The target is a type II toxin-antitoxin system HigB family toxin from a Phycisphaerae bacterium: MNVISRKKLKAFYDATSERRRHAKAFEDWFKLCRKARWQTFQDVKALFGQTDTARDTATRRTATIFDIGGNKYRIVTLIDYLRQTVFITHVMDHAEYDRQKWKKEI

The starting binder is a nanobody (VHH): EVQLQESGGGLVQAGGSLRLSCAASGSDISDYFFGWYRQAPGKQREVVAVINHHGTADYVDSVKGRFTISRDNAKNTVYLQMNSLKPEDTAVYYCNVLVFDANSKDEWGKGTLVTVSS

This is the structural model for those sequences.
């Protein structure tokens, strides 16, 4: 898949020493997405079993949410399967994700 | 249905600039995300830049700081400003609507050729 952008991952995990301990997990996620050729969400879930979706019925956009570092972090994406593009919208800790402010920003 | 037409490609020397245009017709573009993509000879098509419906942009590392994606919803047009061009930027450039629904058709225009000479 085309993944845009790795800079959003680095900006997040470089922000604190605690987050930086998980840099390899974020980079391994990026590498796996770059190699993948997903056609549907089922392909995503086969590789990342903890992955979830959230759909906004008003905009018809479906976010695909990945777990990083167990229950510590979330990567929120929009995936275009036909153009083979993963757009990273947000990278957050679990507490920020649960506040759901990111839903208004996609 | 949205129809897209790329233009603005050409031959330019390294260090030069070009502005690509993506003119849309058939629908208002204000709610759509757009991407610019490029394909060099013998390589796969790759994303260059994406812009959301609010005008927020993101870029691949190889073009960040040199390329700017923008939109003018009143003109139904998306742009790619390319500065500090390098020979490795030589490709056919395509624009497309990003669709986050698996039921859409995957269609590409003819693109616009950018050739960067040393």
């Amino acid at each position: 898949m085309n993944v845009i952008s790795r800079k959003k991952l680095k900006a997040f995990y470089d922000a604190t020493s605690e987050r930086r301990r998980h840099a390899k997990a974020f980079e391994d996620w990026f590498k796996l997405c770059r190699k993948a050729r997903w056609q549907t969400f089922q392909d995503v879930k086969a590789l990342f079993g903890q992955t979830d979706t959230a759909r906004d019925t008003a905009t018809r956009r479906t976010a695909t949410i990945f777990d990083i570092g167990g229950n510590k972090y979330r990567i929120v994406t929009l995936i275009d399967y036909l153009r083979q593009t993963v757009f990273i919208t947000h990278v957050m800790d679990h507490a920020e994700y649960d506040r759901q402010k990111w839903k208004k920003e996609i | 249905e949205v129809q897209l037409q790329e233009s603005g490609g050409g031959l330019v020397q390294a260090g030069g600039s070009l502005r690509l245009s993506c003119a849309a017709s058939g629908s208002d573009i204000s709610d759509y995300f757009f991407g610019w993509y490029r394909q060099a000879p013998g390589k796969q098509r790759e994303v260059v830049a994406v812009i959301n419906h609010h005008g927020t942009a993101d870029y691949v590392d190889s073009v960040k700081g040199r390329f700017t994606i923008s939109r003018d919803n009143a003109k139904n047009t998306v742009y790619l400003q390319m500065n500090s061009l390098k020979p490795e930027d030589t490709a056919v450039y395509y624009c497309n609507v990003l669709v986050f629904d698996a039921n859409s058709k995957d269609e590409w225009g003819k693109g616009t050729l950018v050739t960067v000479s040393s």

The site centres on the target's strands, where I4, L78, I79 and F87 offer hydrophobic surface. Around them lie polar S5 and T85, acidic D80, and basic K8, R61 and R83. The binder meets this face with its framework and its CDR loops. Numbering is sequential along each chain, not by an antibody scheme.

All structures and effects here are computed predictions, with no experimental confirmation. Each mutant is built on the current lead, the best design so far, and compared with it.

## Mutant 1

Problem: Does N96D+V97D improve the fit to the target?

Solution: No, predicted binding worsens. In CDR3, D96 forms a salt bridge with target R83 but also sits near target D80, a like charge. D97 loses the backbone hydrogen bond that V97 makes to R83. Repulsion and the lost bond may outweigh the new bridge. The starting design remains the lead.

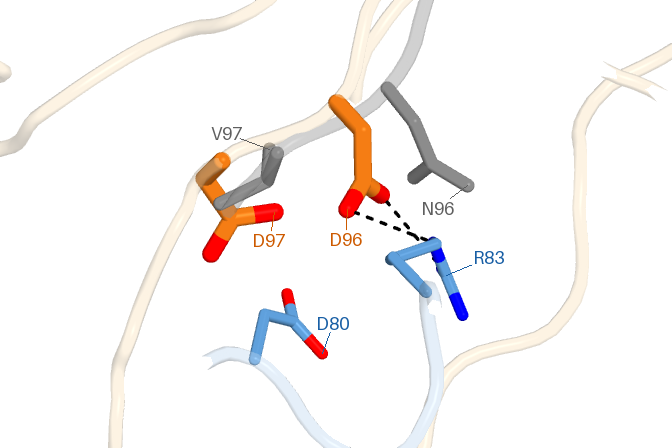
N96D+V97D near target D80 and R83, with old side chains gray, new ones orange and target residues blue. Each close-up shows one of several predicted models, with close polar atoms joined by dashes; the text follows the consensus of the predictions, so the two can differ.

## Mutant 2

Problem: Should D58T+F100Y be avoided?

Solution: Yes, predicted binding drops sharply, and the binder cannot be placed reliably. In the lead, CDR2's D58 hydrogen-bonds to target S5 and pairs with target K8, while CDR3's F100 rests against target R61, L78, I79 and D80. Threonine lacks the charge and tyrosine adds a polar hydroxyl, so either could be responsible.

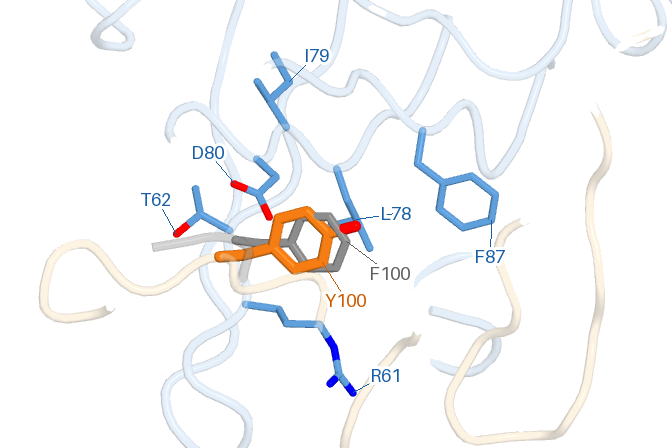
F100Y with target R61, L78, I79 and D80.

## Mutant 3

Problem: Is F33Y+S104T going to bind the target worse?

Solution: No, about equally in the prediction. In CDR1, Y33 lies against target R61, L78 and F87 just as F33 does. CDR3 position 104 only grazes target L82 with either side chain. Both edits are conservative, and neither is kept.

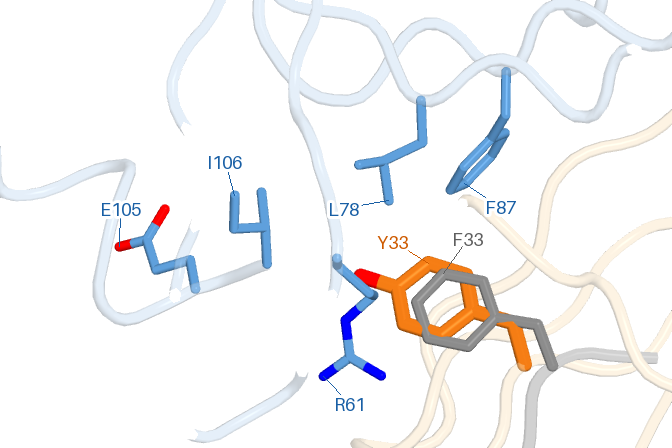
F33Y with target R61, L78 and F87.

## Mutant 4

Problem: If the binder carried F33Y+N103D, would its binding get stronger?

Solution: Yes, it is predicted to strengthen, and this becomes the current lead. Y33 keeps the same neighbours, and CDR3 position 103 makes no lasting contact before or after, so contacts do not explain the gain. An added acid might suit this basic site, but neither edit is tested alone.

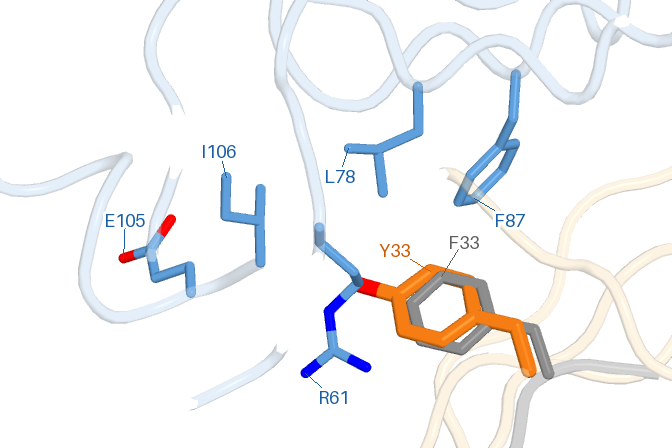
F33Y beside target R61, L78 and F87.

## Mutant 5

Problem: Does V50Y+D58E improve complementarity at the interface?

Solution: No, predicted binding worsens greatly. In CDR2, E58 preserves aspartate's contacts, and Y50 retains valine's contact with target I4 and F87 while hydrogen-bonding to the target I88 backbone. However, binder Y33 leaves F87, and backbone bonds to target N2 and R83 disappear. The larger side chains may shift the binder.

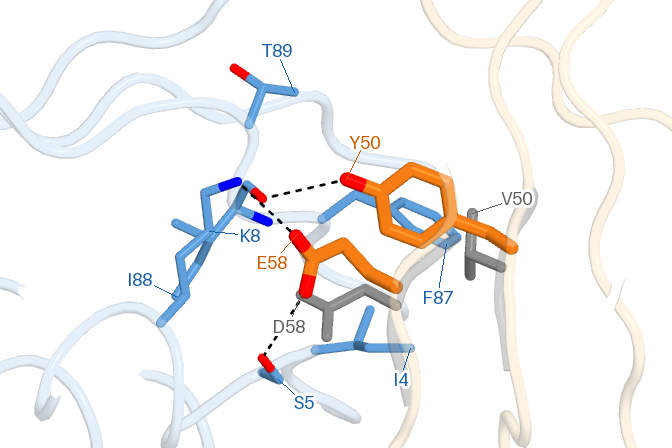
V50Y+D58E with target I4, S5, K8, F87 and I88.

## Mutant 6

Problem: Should H53F+D58R+V99L be avoided?

Solution: Yes, modelled binding falls steeply. R58 replaces the salt bridge to target K8 with a clash of positive charges, a plausible cause. CDR2's F53 presses closer to target R61 and I106 than histidine does, and CDR3's L99 keeps the backbone bond to target D80.

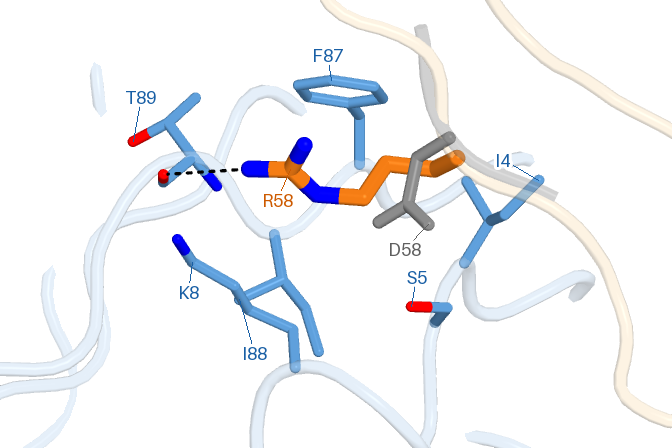
D58R with target I4, S5, K8 and F87.

## Mutant 7

Problem: Is Y33F+Y59K+F100Y going to bind worse?

Solution: Yes, far worse in the prediction. Y100 gives up all of phenylalanine's steady contacts, including a backbone bond to target T62, while binder positions 33 and 59 keep their neighbours. This suggests that the largely hydrophobic patch at target L78 and I79 accommodates a hydroxyl poorly.

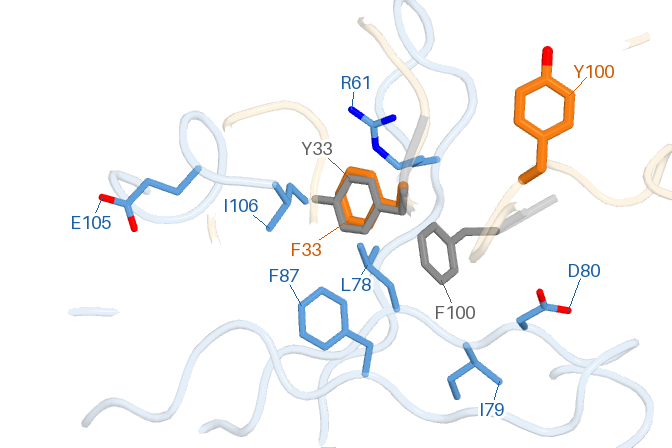
Y33F+F100Y with target R61, L78, I79 and F87.

## Mutant 8

Problem: Would D101P+S104W make binding stronger?

Solution: No, predicted binding stays about the same, and the lead stands. In CDR3, P101 loses aspartate's salt bridge to target R55, and W104 merely brushes target L82 despite its size. Binder Q44 gains a hydrogen bond to target R37. The R55 bridge appears dispensable.

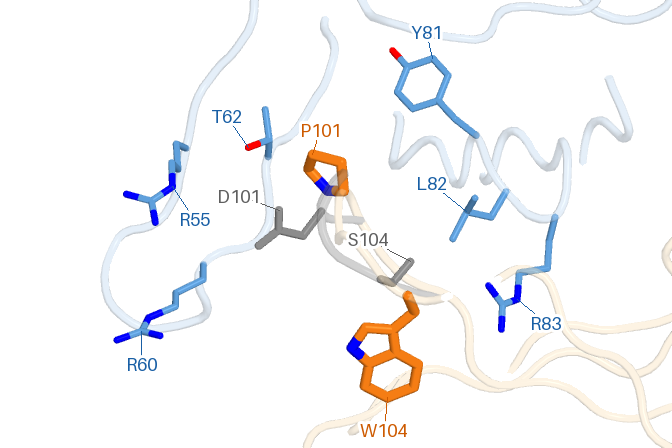
D101P+S104W with target R55, T62 and L82.

## Mutant 9

Problem: Does H54R+V99G+D101N improve the fit?

Solution: Yes, predicted binding improves, making this the current lead. In CDR2, the long R54 hydrogen-bonds to the backbone of target K104, which histidine only skims. G99 keeps the bond to target D80, which needs no side chain. N101 drops the bridge to target R55, and binder V97 loses its bond to target R83. Arginine's reach or glycine's flexibility may help, but the edits cannot be separated.

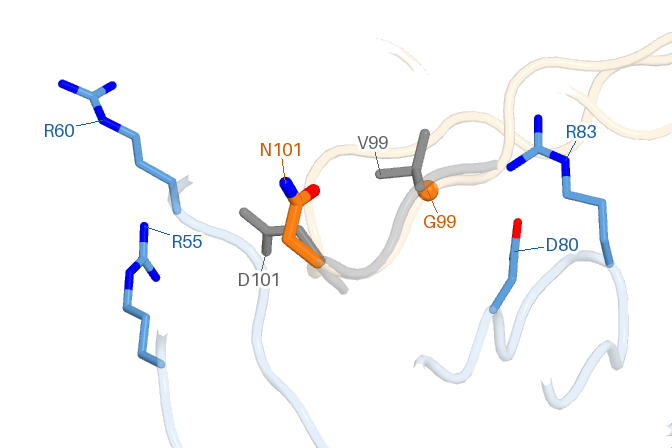
V99G+D101N with target R55, R60, D80 and R83.

## Mutant 10

Problem: Should D58P+N96T be avoided?

Solution: Yes, predicted binding drops. P58 touches target I4 and F87 but forfeits the hydrogen bonds to target S5 and the salt bridge to target K8. T96 still hydrogen-bonds to target R83, so the polar losses at binder position 58 are the likelier cause.

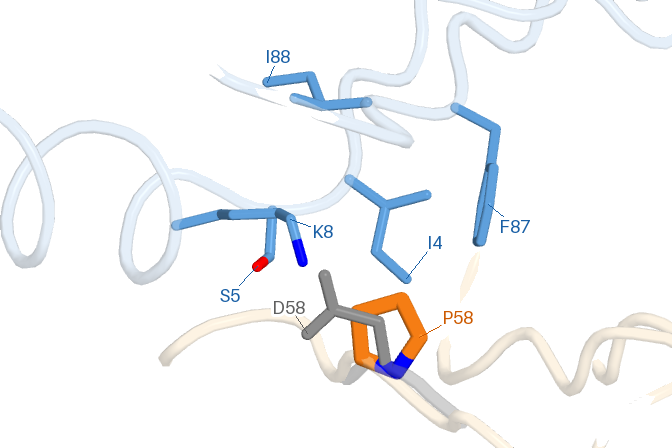
D58P with target I4, S5, K8 and F87.

## Mutant 11

Problem: Is Y33N+D58W+K105D going to bind worse?

Solution: Yes, it is predicted to be much worse, with no dependable binding arrangement. The edits remove the ring that meets target R61, L78 and F87, replace the acid facing target K8 with a bulky ring, and reverse the charge of a CDR3 residue whose backbone bonds to target R83. Any could contribute.

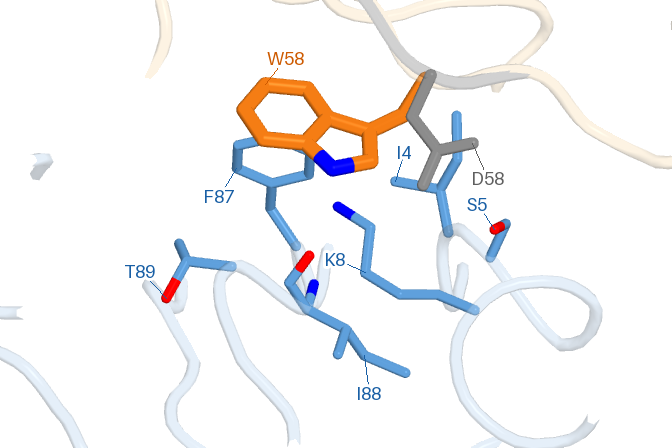
D58W laid onto the earlier design's pose, with target I4, S5 and K8.

## Mutant 12

Problem: Would H53L+F100L make binding stronger?

Solution: No, it is expected to weaken instead. L53 trades histidine's contact with target I106 for target R61. L100 keeps target R61, L78 and D80 but no longer reaches I79, and hydrogen bonds to target T85 and N2 vanish elsewhere. Leucine may fill this patch less fully than a flat ring.

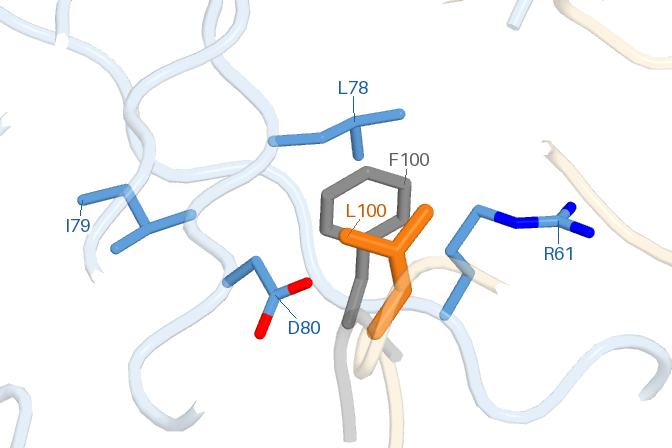
F100L with target R61, L78, I79 and D80.

## Mutant 13

Problem: Does Y33F+H53F improve complementarity?

Solution: No, predicted binding worsens. F33 keeps tyrosine's neighbours, and F53 adds target R61 to histidine's contact with target I106, so contacts do not account for the decline. Both edits remove polar groups, which might matter beside a charged residue such as R61.

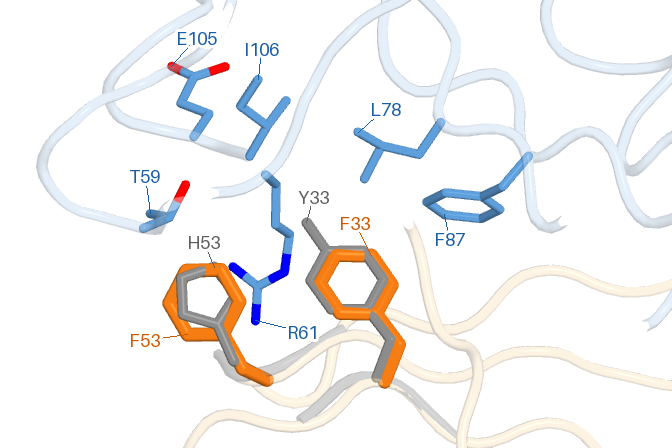
Y33F+H53F with target R61, L78, F87 and I106.

## Mutant 14

Problem: Should Y59L+L98R be avoided?

Solution: Yes, predicted binding falls sharply, and no trustworthy complex emerges. CDR2's Y59 only skirts target I4 and S5, whereas CDR3's L98 nestles against target D80 and T85. Arginine might pair with D80, but its length and the nearby target R83 could make it a poor fit.

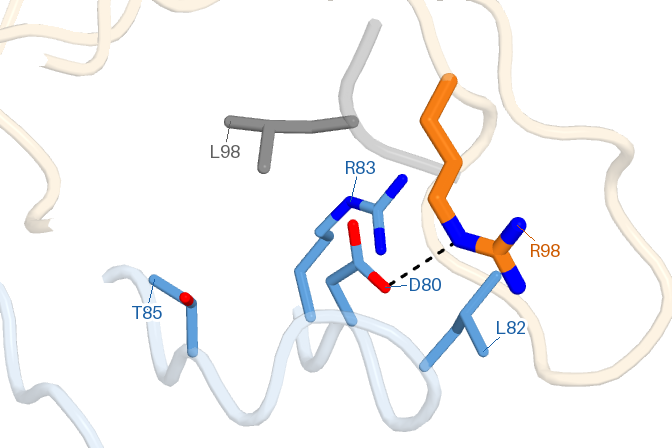
L98R with target D80, R83 and T85.

## Mutant 15

Problem: Is H53N+E107Q going to bind worse?

Solution: No, about equally in the model, so the lead stays. N53 gives up histidine's contact with target I106 and just brushes target R61. CDR3 position 107 stays at the fringe of target R83. Neither original side chain seems essential.

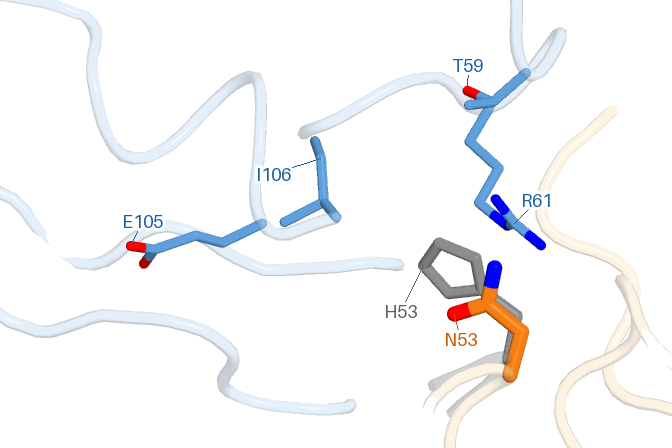
H53N with target R61 and I106.

## Mutant 16

Problem: Would H53S+R54L+G99R make binding stronger?

Solution: No, it is predicted to weaken. S53 loses contact with target I106, and L54 cannot make arginine's hydrogen bond to target K104. R99 retains the backbone bond to target D80 but puts a positive charge near target R83. The lost bond and the repulsion are both plausible costs.

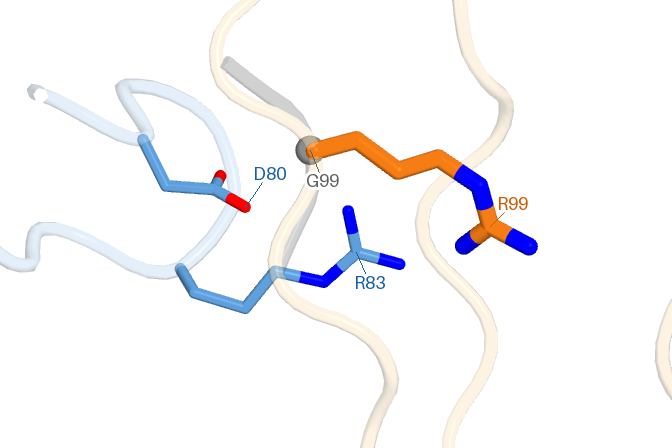
G99R with target D80 and R83.

## Mutant 17

Problem: Does N52T+S104I improve the fit?

Solution: Yes, predicted binding improves, and this becomes the current lead. In CDR2, N52 only grazes target E105, whereas T52 settles against target F87, a ring that may suit threonine's methyl group. I104 remains marginal to target L82 and R83, and binder V97 regains its backbone bond to R83. Neither edit can be credited alone.

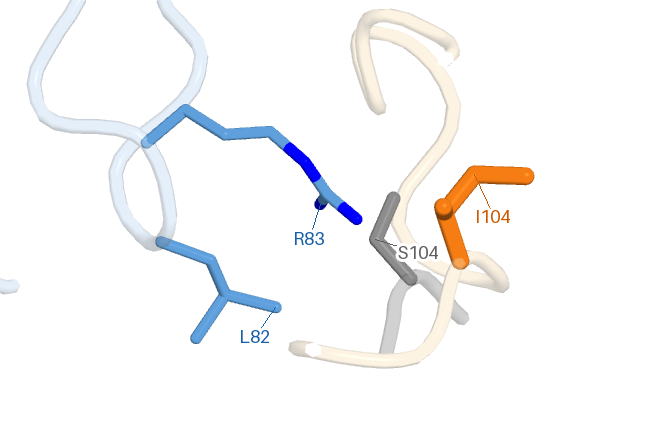
S104I with target L82 and R83.

## Mutant 18

Problem: Should D58Q+L98Y+F100A be avoided?

Solution: Yes, modelled binding drops heavily. Q58 still hydrogen-bonds to target S5 but cannot form the salt bridge with target K8. A100 abandons nearly all the surface that phenylalanine covers. Y98 adds hydrogen bonds to the target backbone at L78, T85 and F87, yet these apparently cannot compensate.

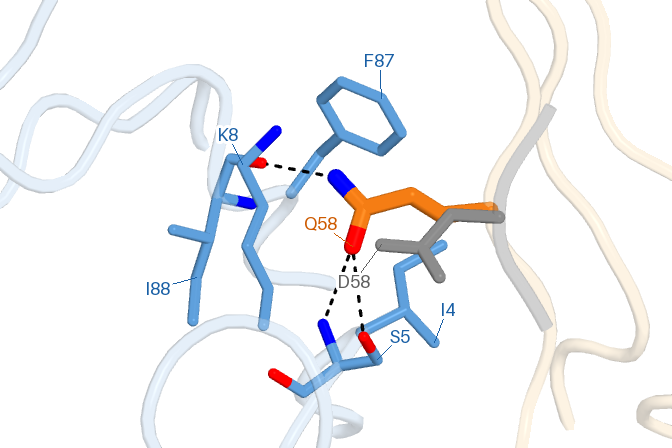
D58Q with target I4, S5, K8 and F87.

## Mutant 19

Problem: Is Y33W+G99N going to bind worse?

Solution: Yes, far worse in the prediction. W33 keeps tyrosine's neighbours and N99 keeps the backbone bond to target D80. However, binder T52 leaves target F87, and binder R54 loses its bond to target K104. The extra bulk may displace CDR2.

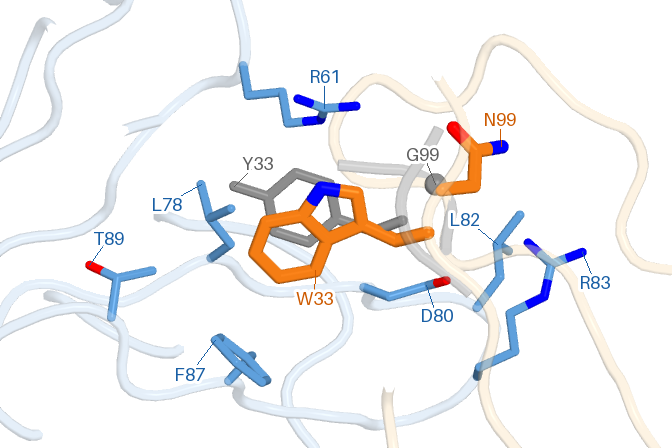
Y33W+G99N with target R61, L78, D80 and F87.

## What the target wants

The best design is mutant 17, which carries F33Y+N52T+H54R+V99G+D101N+N103D+S104I and is predicted, with a confidently modelled interface, to bind far better than the start: EVQLQESGGGLVQAGGSLRLSCAASGSDISDYYFGWYRQAPGKQREVVAVITHRGTADYVDSVKGRFTISRDNAKNTVYLQMNSLKPEDTAVYYCNVLGFNADIKDEWGKGTLVTVSS

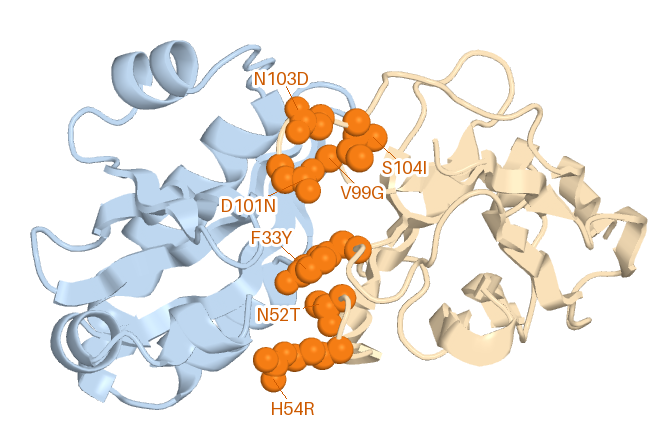
The final complex, with the target pale blue, the binder pale orange and side chains that differ from the start as orange spheres.

The predictions favor aromatic rings over target R61, L78 and F87: phenylalanine at binder position 100 and tyrosine at 33. Compact V50 and T52 also meet target F87, and binder V47 and V50 cover target I4. Binder position 58 is best left as aspartate, bonding to target S5 and pairing with target K8. Every mutant that replaces D58 or F100 fares worse, though always with other edits present.

Along target D80 and R83, the predictions favor CDR3 backbone hydrogen bonds from binder positions 97, 99 and 105, with neutral N96, leucine at 98 and glycine at 99. Binder R54 adds a bond to the target K104 backbone. Binder positions 101, 104 and 107 appear more tolerant.

The predictions argue against positive charge facing target K8 or R83, acids at binder positions 96 and 97 near target D80, and extra bulk at binder positions 33, 50 and 98. New contacts seem to help little when they come at the expense of those already holding the interface together.